Mutations in a Minibinder Directed at MinC

The binder covered a largely hydrophobic surface of MinC, a probable septum site-determining protein from Alicyclobacillaceae. This surface spanned strands bearing nonpolar and acidic side chains, together with neighbouring helices and loops. All structures and outcomes described here were computed, and binding was never measured.

Target sequence: MGHQTGCETLRTRTPVTIKGIRDGLVFILHDECSLDEILEDLEEKVNGTHRQLLAGPIIKVTIQTGGRKFSAEQEAKVRKKLSSHGNLIIQEFQSAWDAMIQLPKPSQRVHYGTVRSGQVIEHDGDVVVIGDINPGGQVLATGDIFVMGTLRGMAHAGCKGNEEAVIAAVFFQPSQLRIHDVISRAPDTGETQPLETEMEFAYLRERQMAVDKLSHLYSIRARD

Starting binder, 63 residues in three helices: MSERARAIIRYLERERDAEIASILLLRLMKAIYQGRVEEEDAEPLTDALVRVRRRQYEEIRRR

Predicted structure:
Amino acid sequence: MGHQTGCETLRTRTPVTIKGIRDGLVFILHDECSLDEILEDLEEKVNGTHRQLLAGPIIKVTIQTGGRKFSAEQEAKVRKKLSSHGNLIIQEFQSAWDAMIQLPKPSQRVHYGTVRSGQVIEHDGDVVVIGDINPGGQVLATGDIFVMGTLRGMAHAGCKGNEEAVIAAVFFQPSQLRIHDVISRAPDTGETQPLETEMEFAYLRERQMAVDKLSHLYSIRARD
Amino acid sequence: MSERARAIIRYLERERDAEIASILLLRLMKAIYQGRVEEEDAEPLTDALVRVRRRQYEEIRRR
């Protein structure tokens, strides 16, 4: 019986809230409800309780998803539910991520698996490794390098001149780090792991390599 | 902490797809590093990032 019945049990919100704004309607898809619950409520509202509100020549619709980021497939399901009303024009999907994180769209390569000895991964953009970089493995990126595991090989971020590139890893034991043209070799140790995973990142400060814990990011941002 | 940060933390802690979670965590880390989050949100978001990343890493290693 591990079913979650959602909004009835909590009684805090309905899955979909529709609000009027000056330039159209906002559909709030509450992020504590499952997509299936949202789709059912959309159907009920669009064809029933809110039908009069949705009647008209042209209605611009913005979809707000809260803290949830929908995939393109999930967005298509929502679009399909609303498409029976040809006068609804969905302008965009907005999430809290969009309002908080406005990044230039970087070219990203996601490598799933371990970068083994003798293997070289090179990309014009950012590289994310979901796995480890073993001794003798190498990753080169013109942007940032993020290792979701243990970095024991070589990582070269910003390899075409980007001095603001960073290298992040769950655990740092690199044989070599390089950002732009600044090189740093770990002397020897990285011993007696496994340390508690200490999410660290390397960056350049005044043309020198620095490594800090991820938990100290807020202090780096506020530094004078 | 703002309502936006609270919503982000709640959703991030619930995301089960490793690739999606990693992309969201990466974007969050860069936003914090680049000073693009509200001052009152930076520490709570950083703390959540660390918690989720550690949990995800441990789950991946058990695979």

The binder's first helix lay against target Trp97 and Met100, its second crossed Phe146, and its third ran past Leu214 and Tyr218. Each variant was made from, and compared with, the best design so far, called the baseline.

(1) Tyr33→Phe removed the hydroxyl from a second-helix ring that rested on target Val166 and Leu217. The predicted interaction suffered, and the baseline stood. The variant could not be placed on the target with confidence, so a role for the hydroxyl could only be inferred.

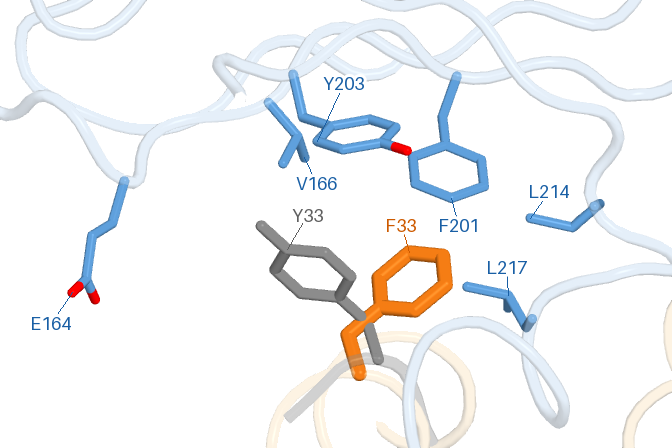
Tyr33→Phe overlaid on the earlier pose near target Val166, Tyr203 and Leu217, with the old side chain gray, the new one orange and target residues blue. Dashes in these pictures mark polar contacts in a single prediction; the discussion ignores those that don't recur across predictions.

(2) Glu39→Val replaced a third-helix acid that only grazed target Arg221. It yielded a binder predicted to grip far more firmly, which became the baseline. Valine made no lasting contact, although binder Lys30 gained a hydrogen bond to the backbone of target Glu164. The contacts at position 39 did not explain so large a gain.

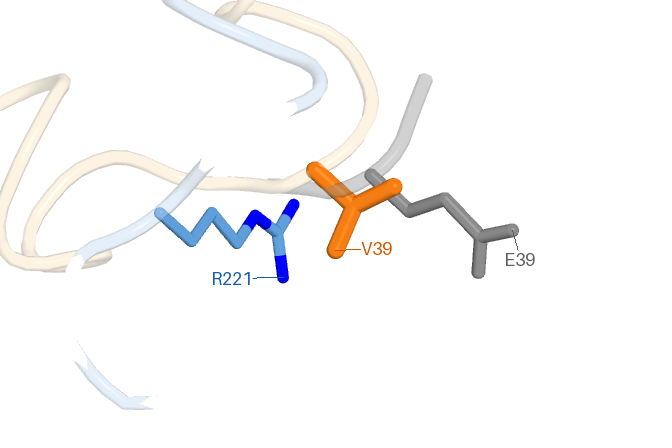
Glu39→Val beside target Arg221.

(3) Ile23→Leu altered a second-helix residue lying on target Gln108 and Val110. Introduced into this binder, it was neutral for predicted binding and was not kept. Leucine touched the same residues, suggesting that this strand surface accepted either branching pattern.

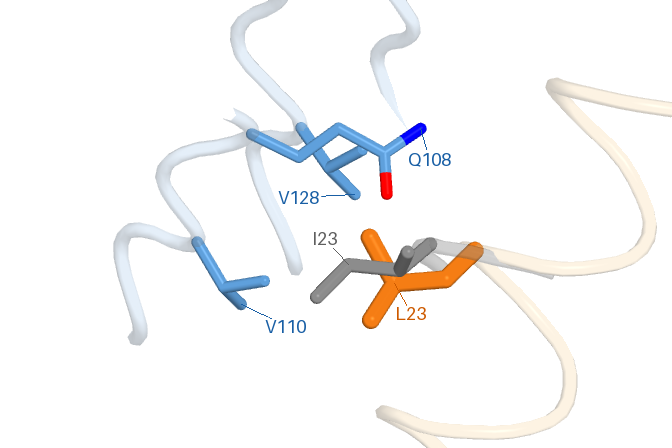
Ile23→Leu with target Gln108, Val110 and Val128.

(4) Leu49→Ile changed a third-helix residue set against target Leu214. The variant's predicted affinity came out behind, and leucine stayed. Isoleucine still touched Leu214, so no lost partner accounted for the decline. Its branch next to the backbone may have suited the helix or the local packing less well.

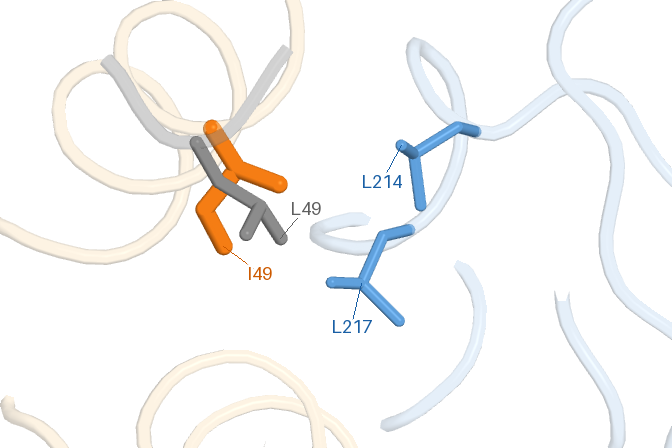
Leu49→Ile with target Leu214 and Leu217.

(5) Met29→Leu shortened a second-helix side chain that reached target Phe146, Ala168, Leu214 and Leu217. The prediction flagged a possible large affinity gain, and the mutation entered the baseline. Leucine retained only Leu214 and Leu217, while binder Ser22 now met Phe146. A compact, less flexible side chain perhaps fitted the target's leucines better, despite its shorter reach.

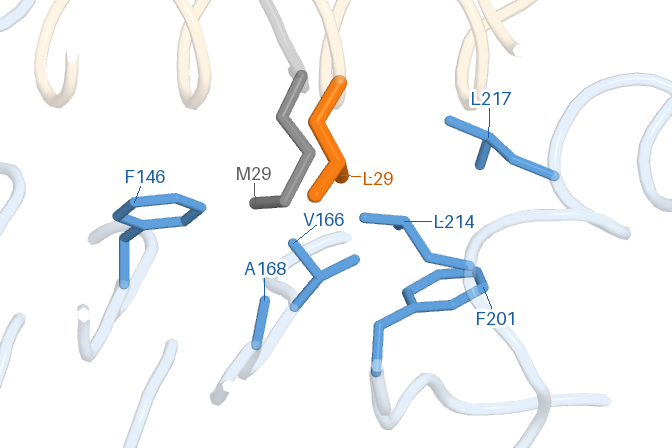
Met29→Leu among target Phe146, Ala168, Leu214 and Leu217.

(6) Arg36→Gly removed a loop side chain that leaned on target Leu103. The modelled interaction suffered, and arginine was retained. Glycine merely brushed target Ala99, Met100 and Ile101, and binder Lys30 also lost touch with Leu103. Poorer coverage of that leucine, or a looser binder loop, may have been responsible.

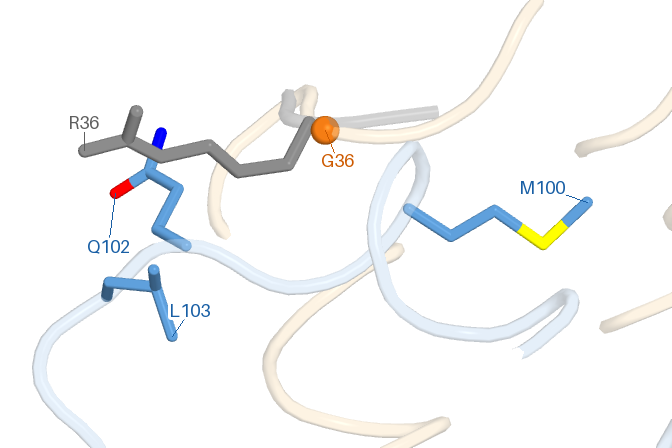
Arg36→Gly near target Met100, Gln102 and Leu103.

(7) Gln34→Ser shortened a second-helix residue that formed a hydrogen bond with target Glu164. The resulting binder was predicted to hold the target less firmly and was set aside. Serine made only a glancing contact with target Ala222. Although polar, it was probably too short to reach Glu164.

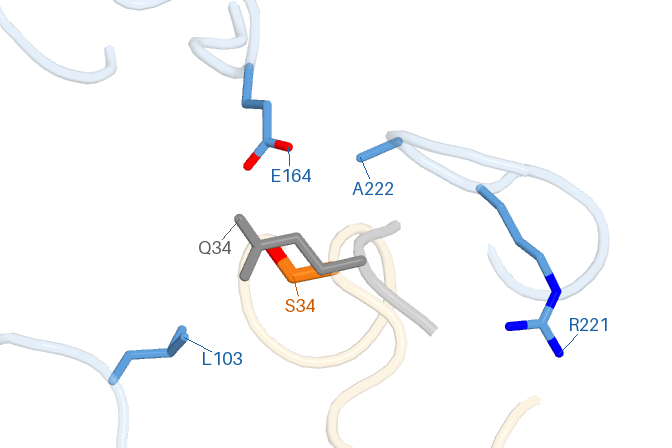
Gln34→Ser with target Glu164 and Ala222.

(8) Arg53→Met replaced a third-helix residue that lay against target Phe146, Met148 and Leu214 and donated a hydrogen bond to the Ala169 backbone. The mutation improved predicted binding and was carried forward. Methionine gave up that bond but kept the packing and extended it to Ala169, Val170 and Met199. Binder Arg54 also gained a salt bridge to target Glu198. This hydrophobic pocket probably preferred a long, uncharged chain to a partly buried charge.

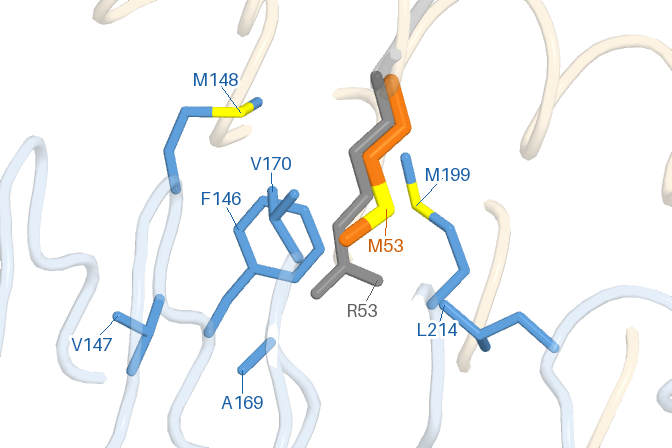
Arg53→Met among target Phe146, Met148, Val170, Met199 and Leu214.

(9) Glu43→Asn substituted a shorter, neutral residue where the third helix met target Tyr218. Set against the baseline, the predicted affinity came out even, and glutamate stayed. Asparagine also rested on Tyr218, suggesting that this contact did not require a charge.

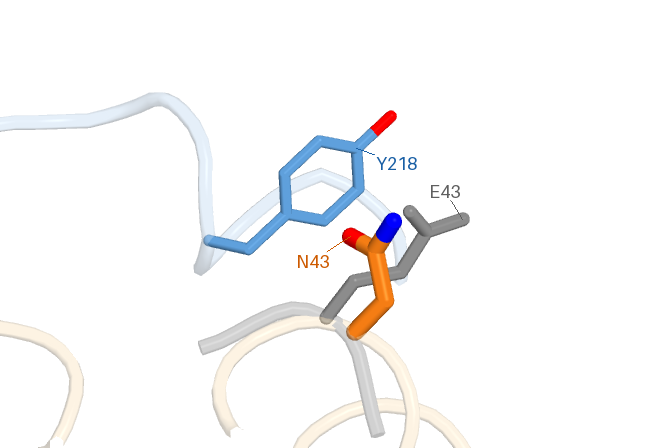
Glu43→Asn against target Tyr218.

(10) Glu38→Gln neutralized a loop residue that had no persistent target contact. The prediction pointed to little or no change in affinity, and the baseline stood. Glutamine likewise found no partner, consistent with a position outside the interface.

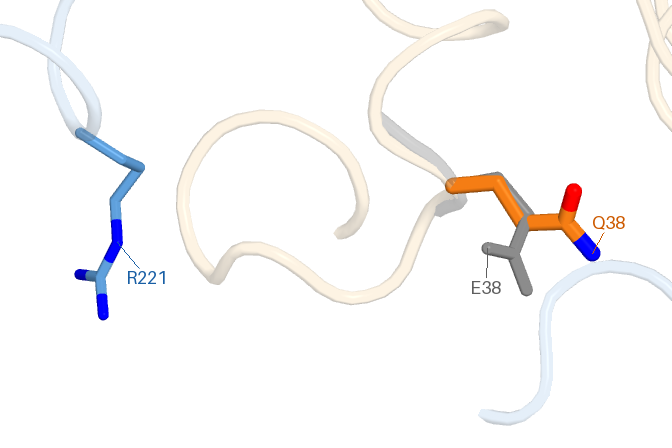
Glu38→Gln with target Arg221.

(11) Ile20→Leu altered a second-helix residue touching the target loop at Lys69, Phe70 and Ser71. The computed interaction was essentially unaffected, and isoleucine remained. Leucine failed to hold these contacts, while binder Leu29 picked up target Phe146. Either the loop contacts contributed little or shifts elsewhere offset their loss.

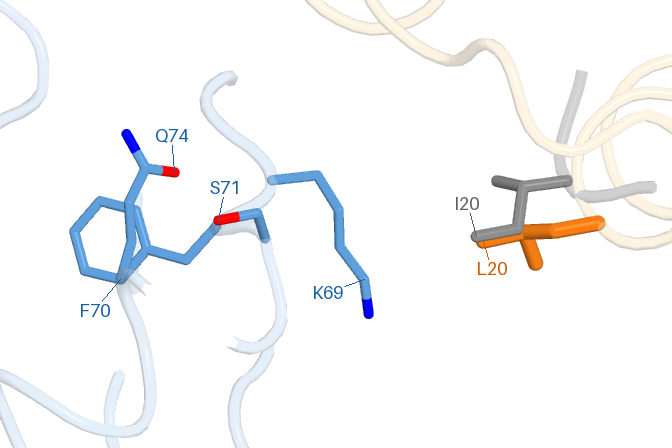
Ile20→Leu beside target Lys69, Phe70 and Ser71.

(12) Leu26→Lys placed a positive charge in the second helix, where leucine lay over target Asp126, Asp144 and Phe146. This binder was expected to grip about as firmly as the baseline and was not adopted. Lysine formed salt bridges with both aspartates and still lay against Phe146. The cost of stripping water from the charges may have cancelled the benefit of pairing them.

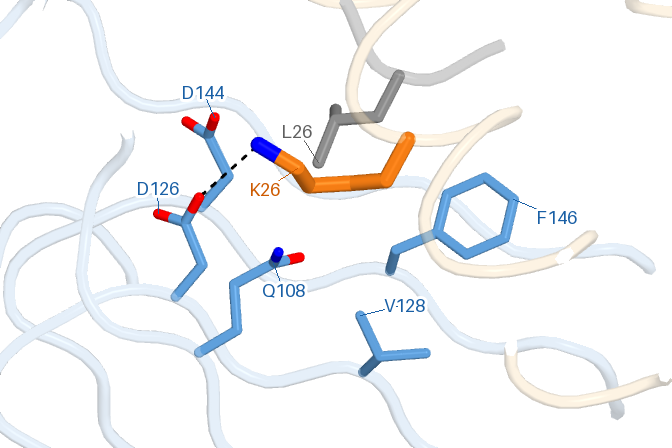
Leu26→Lys with target Asp126, Asp144 and Phe146.

(13) Arg4→Glu reversed the charge of a first-helix residue that touched target Met100 and hydrogen-bonded to its backbone. The change was neutral for modelled binding and was not retained. Glutamate kept the packing but lost the bond, while binder Arg10 gained salt bridges to target Asp31 and Glu32. The backbone bond therefore appeared dispensable or replaceable.

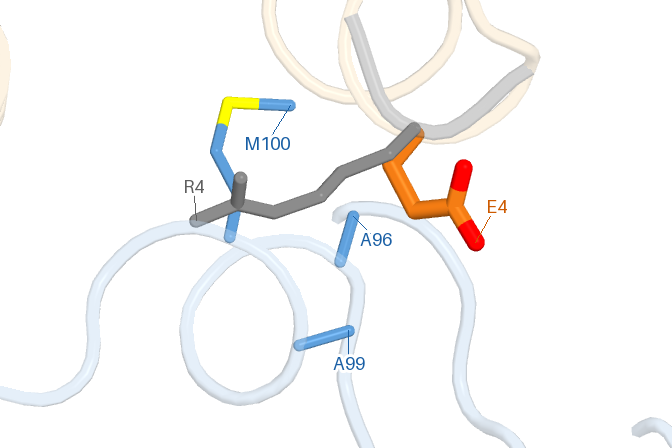
Arg4→Glu near target Ala96, Ala99 and Met100, with the old binder overlaid on the new pose.

(14) Glu19→Phe put an aromatic ring in place of a second-helix acid that contacted target Val110. The predicted affinity came out level with the baseline, which was kept. Phenylalanine reached both Val110 and Ile130, but binder Arg4 and Ala7 lost interactions with target Met100. The added hydrophobic contact may have been offset by those losses.

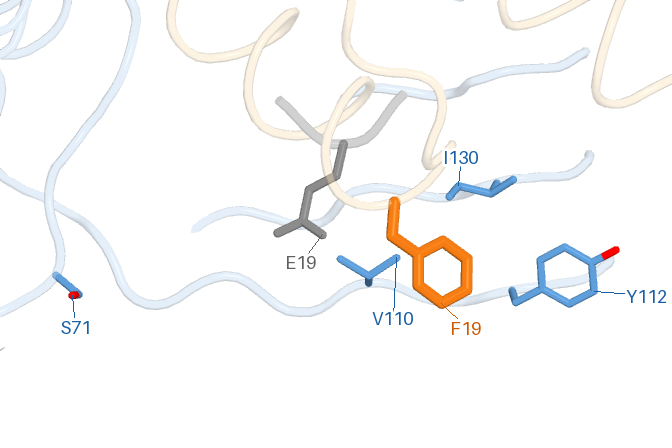
Glu19→Phe with target Val110, Tyr112 and Ile130.

(15) Val39→Glu restored the original third-helix residue, where valine only skimmed target Arg221. The prediction indicated no appreciable change in affinity, and valine stayed. Glutamate formed no stable contact. The large gain in variant 2 thus seemed to depend on the surrounding sequence, since valine offered no evident advantage once Leu29 and Met53 were present.

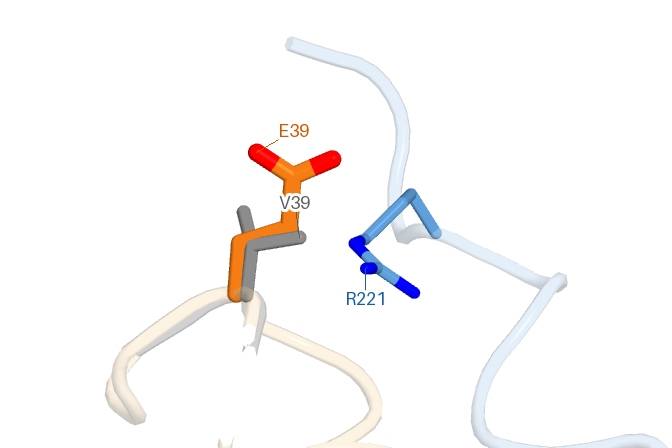
Val39→Glu beside target Arg221.

The best design was variant 8, carrying Met29→Leu + Glu39→Val + Arg53→Met. It had a confidently modelled interface and was predicted to bind far better than the starting design.

Final sequence: MSERARAIIRYLERERDAEIASILLLRLLKAIYQGRVEVEDAEPLTDALVRVMRRQYEEIRRR

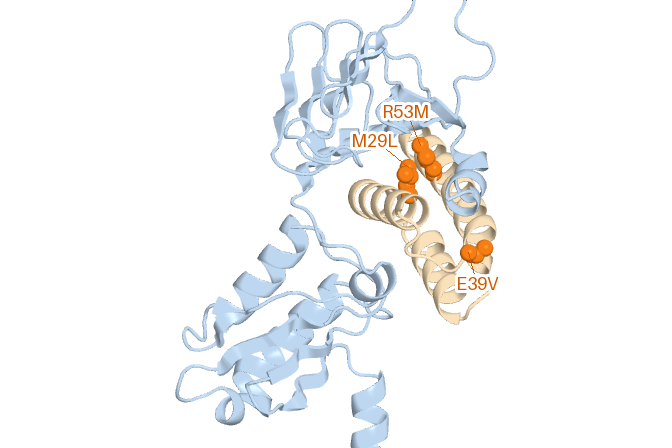
The final complex, with the target pale blue, the binder pale orange and side chains that differ from the start shown as orange spheres.

Overall, the predictions favored well-fitted nonpolar side chains on the target surface around Phe146, Met148, Leu214 and Leu217. The binder did best with leucine at position 29, leucine rather than isoleucine at 49, and methionine rather than arginine in the pocket at 53. Around this core, the predictions favored tyrosine at binder position 33 against target Val166 and Leu217, a polar chain at 34 long enough to reach target Glu164, and arginine at 36 covering target Leu103. Removing the hydroxyl at 33 or truncating 34 or 36 were changes to avoid. Binder positions 4, 19, 20, 23, 26, 38 and 43 tolerated the substitutions tried, as did 39 in the final background, and neither added salt bridges at 26 nor an aromatic ring at 19 improved predicted binding.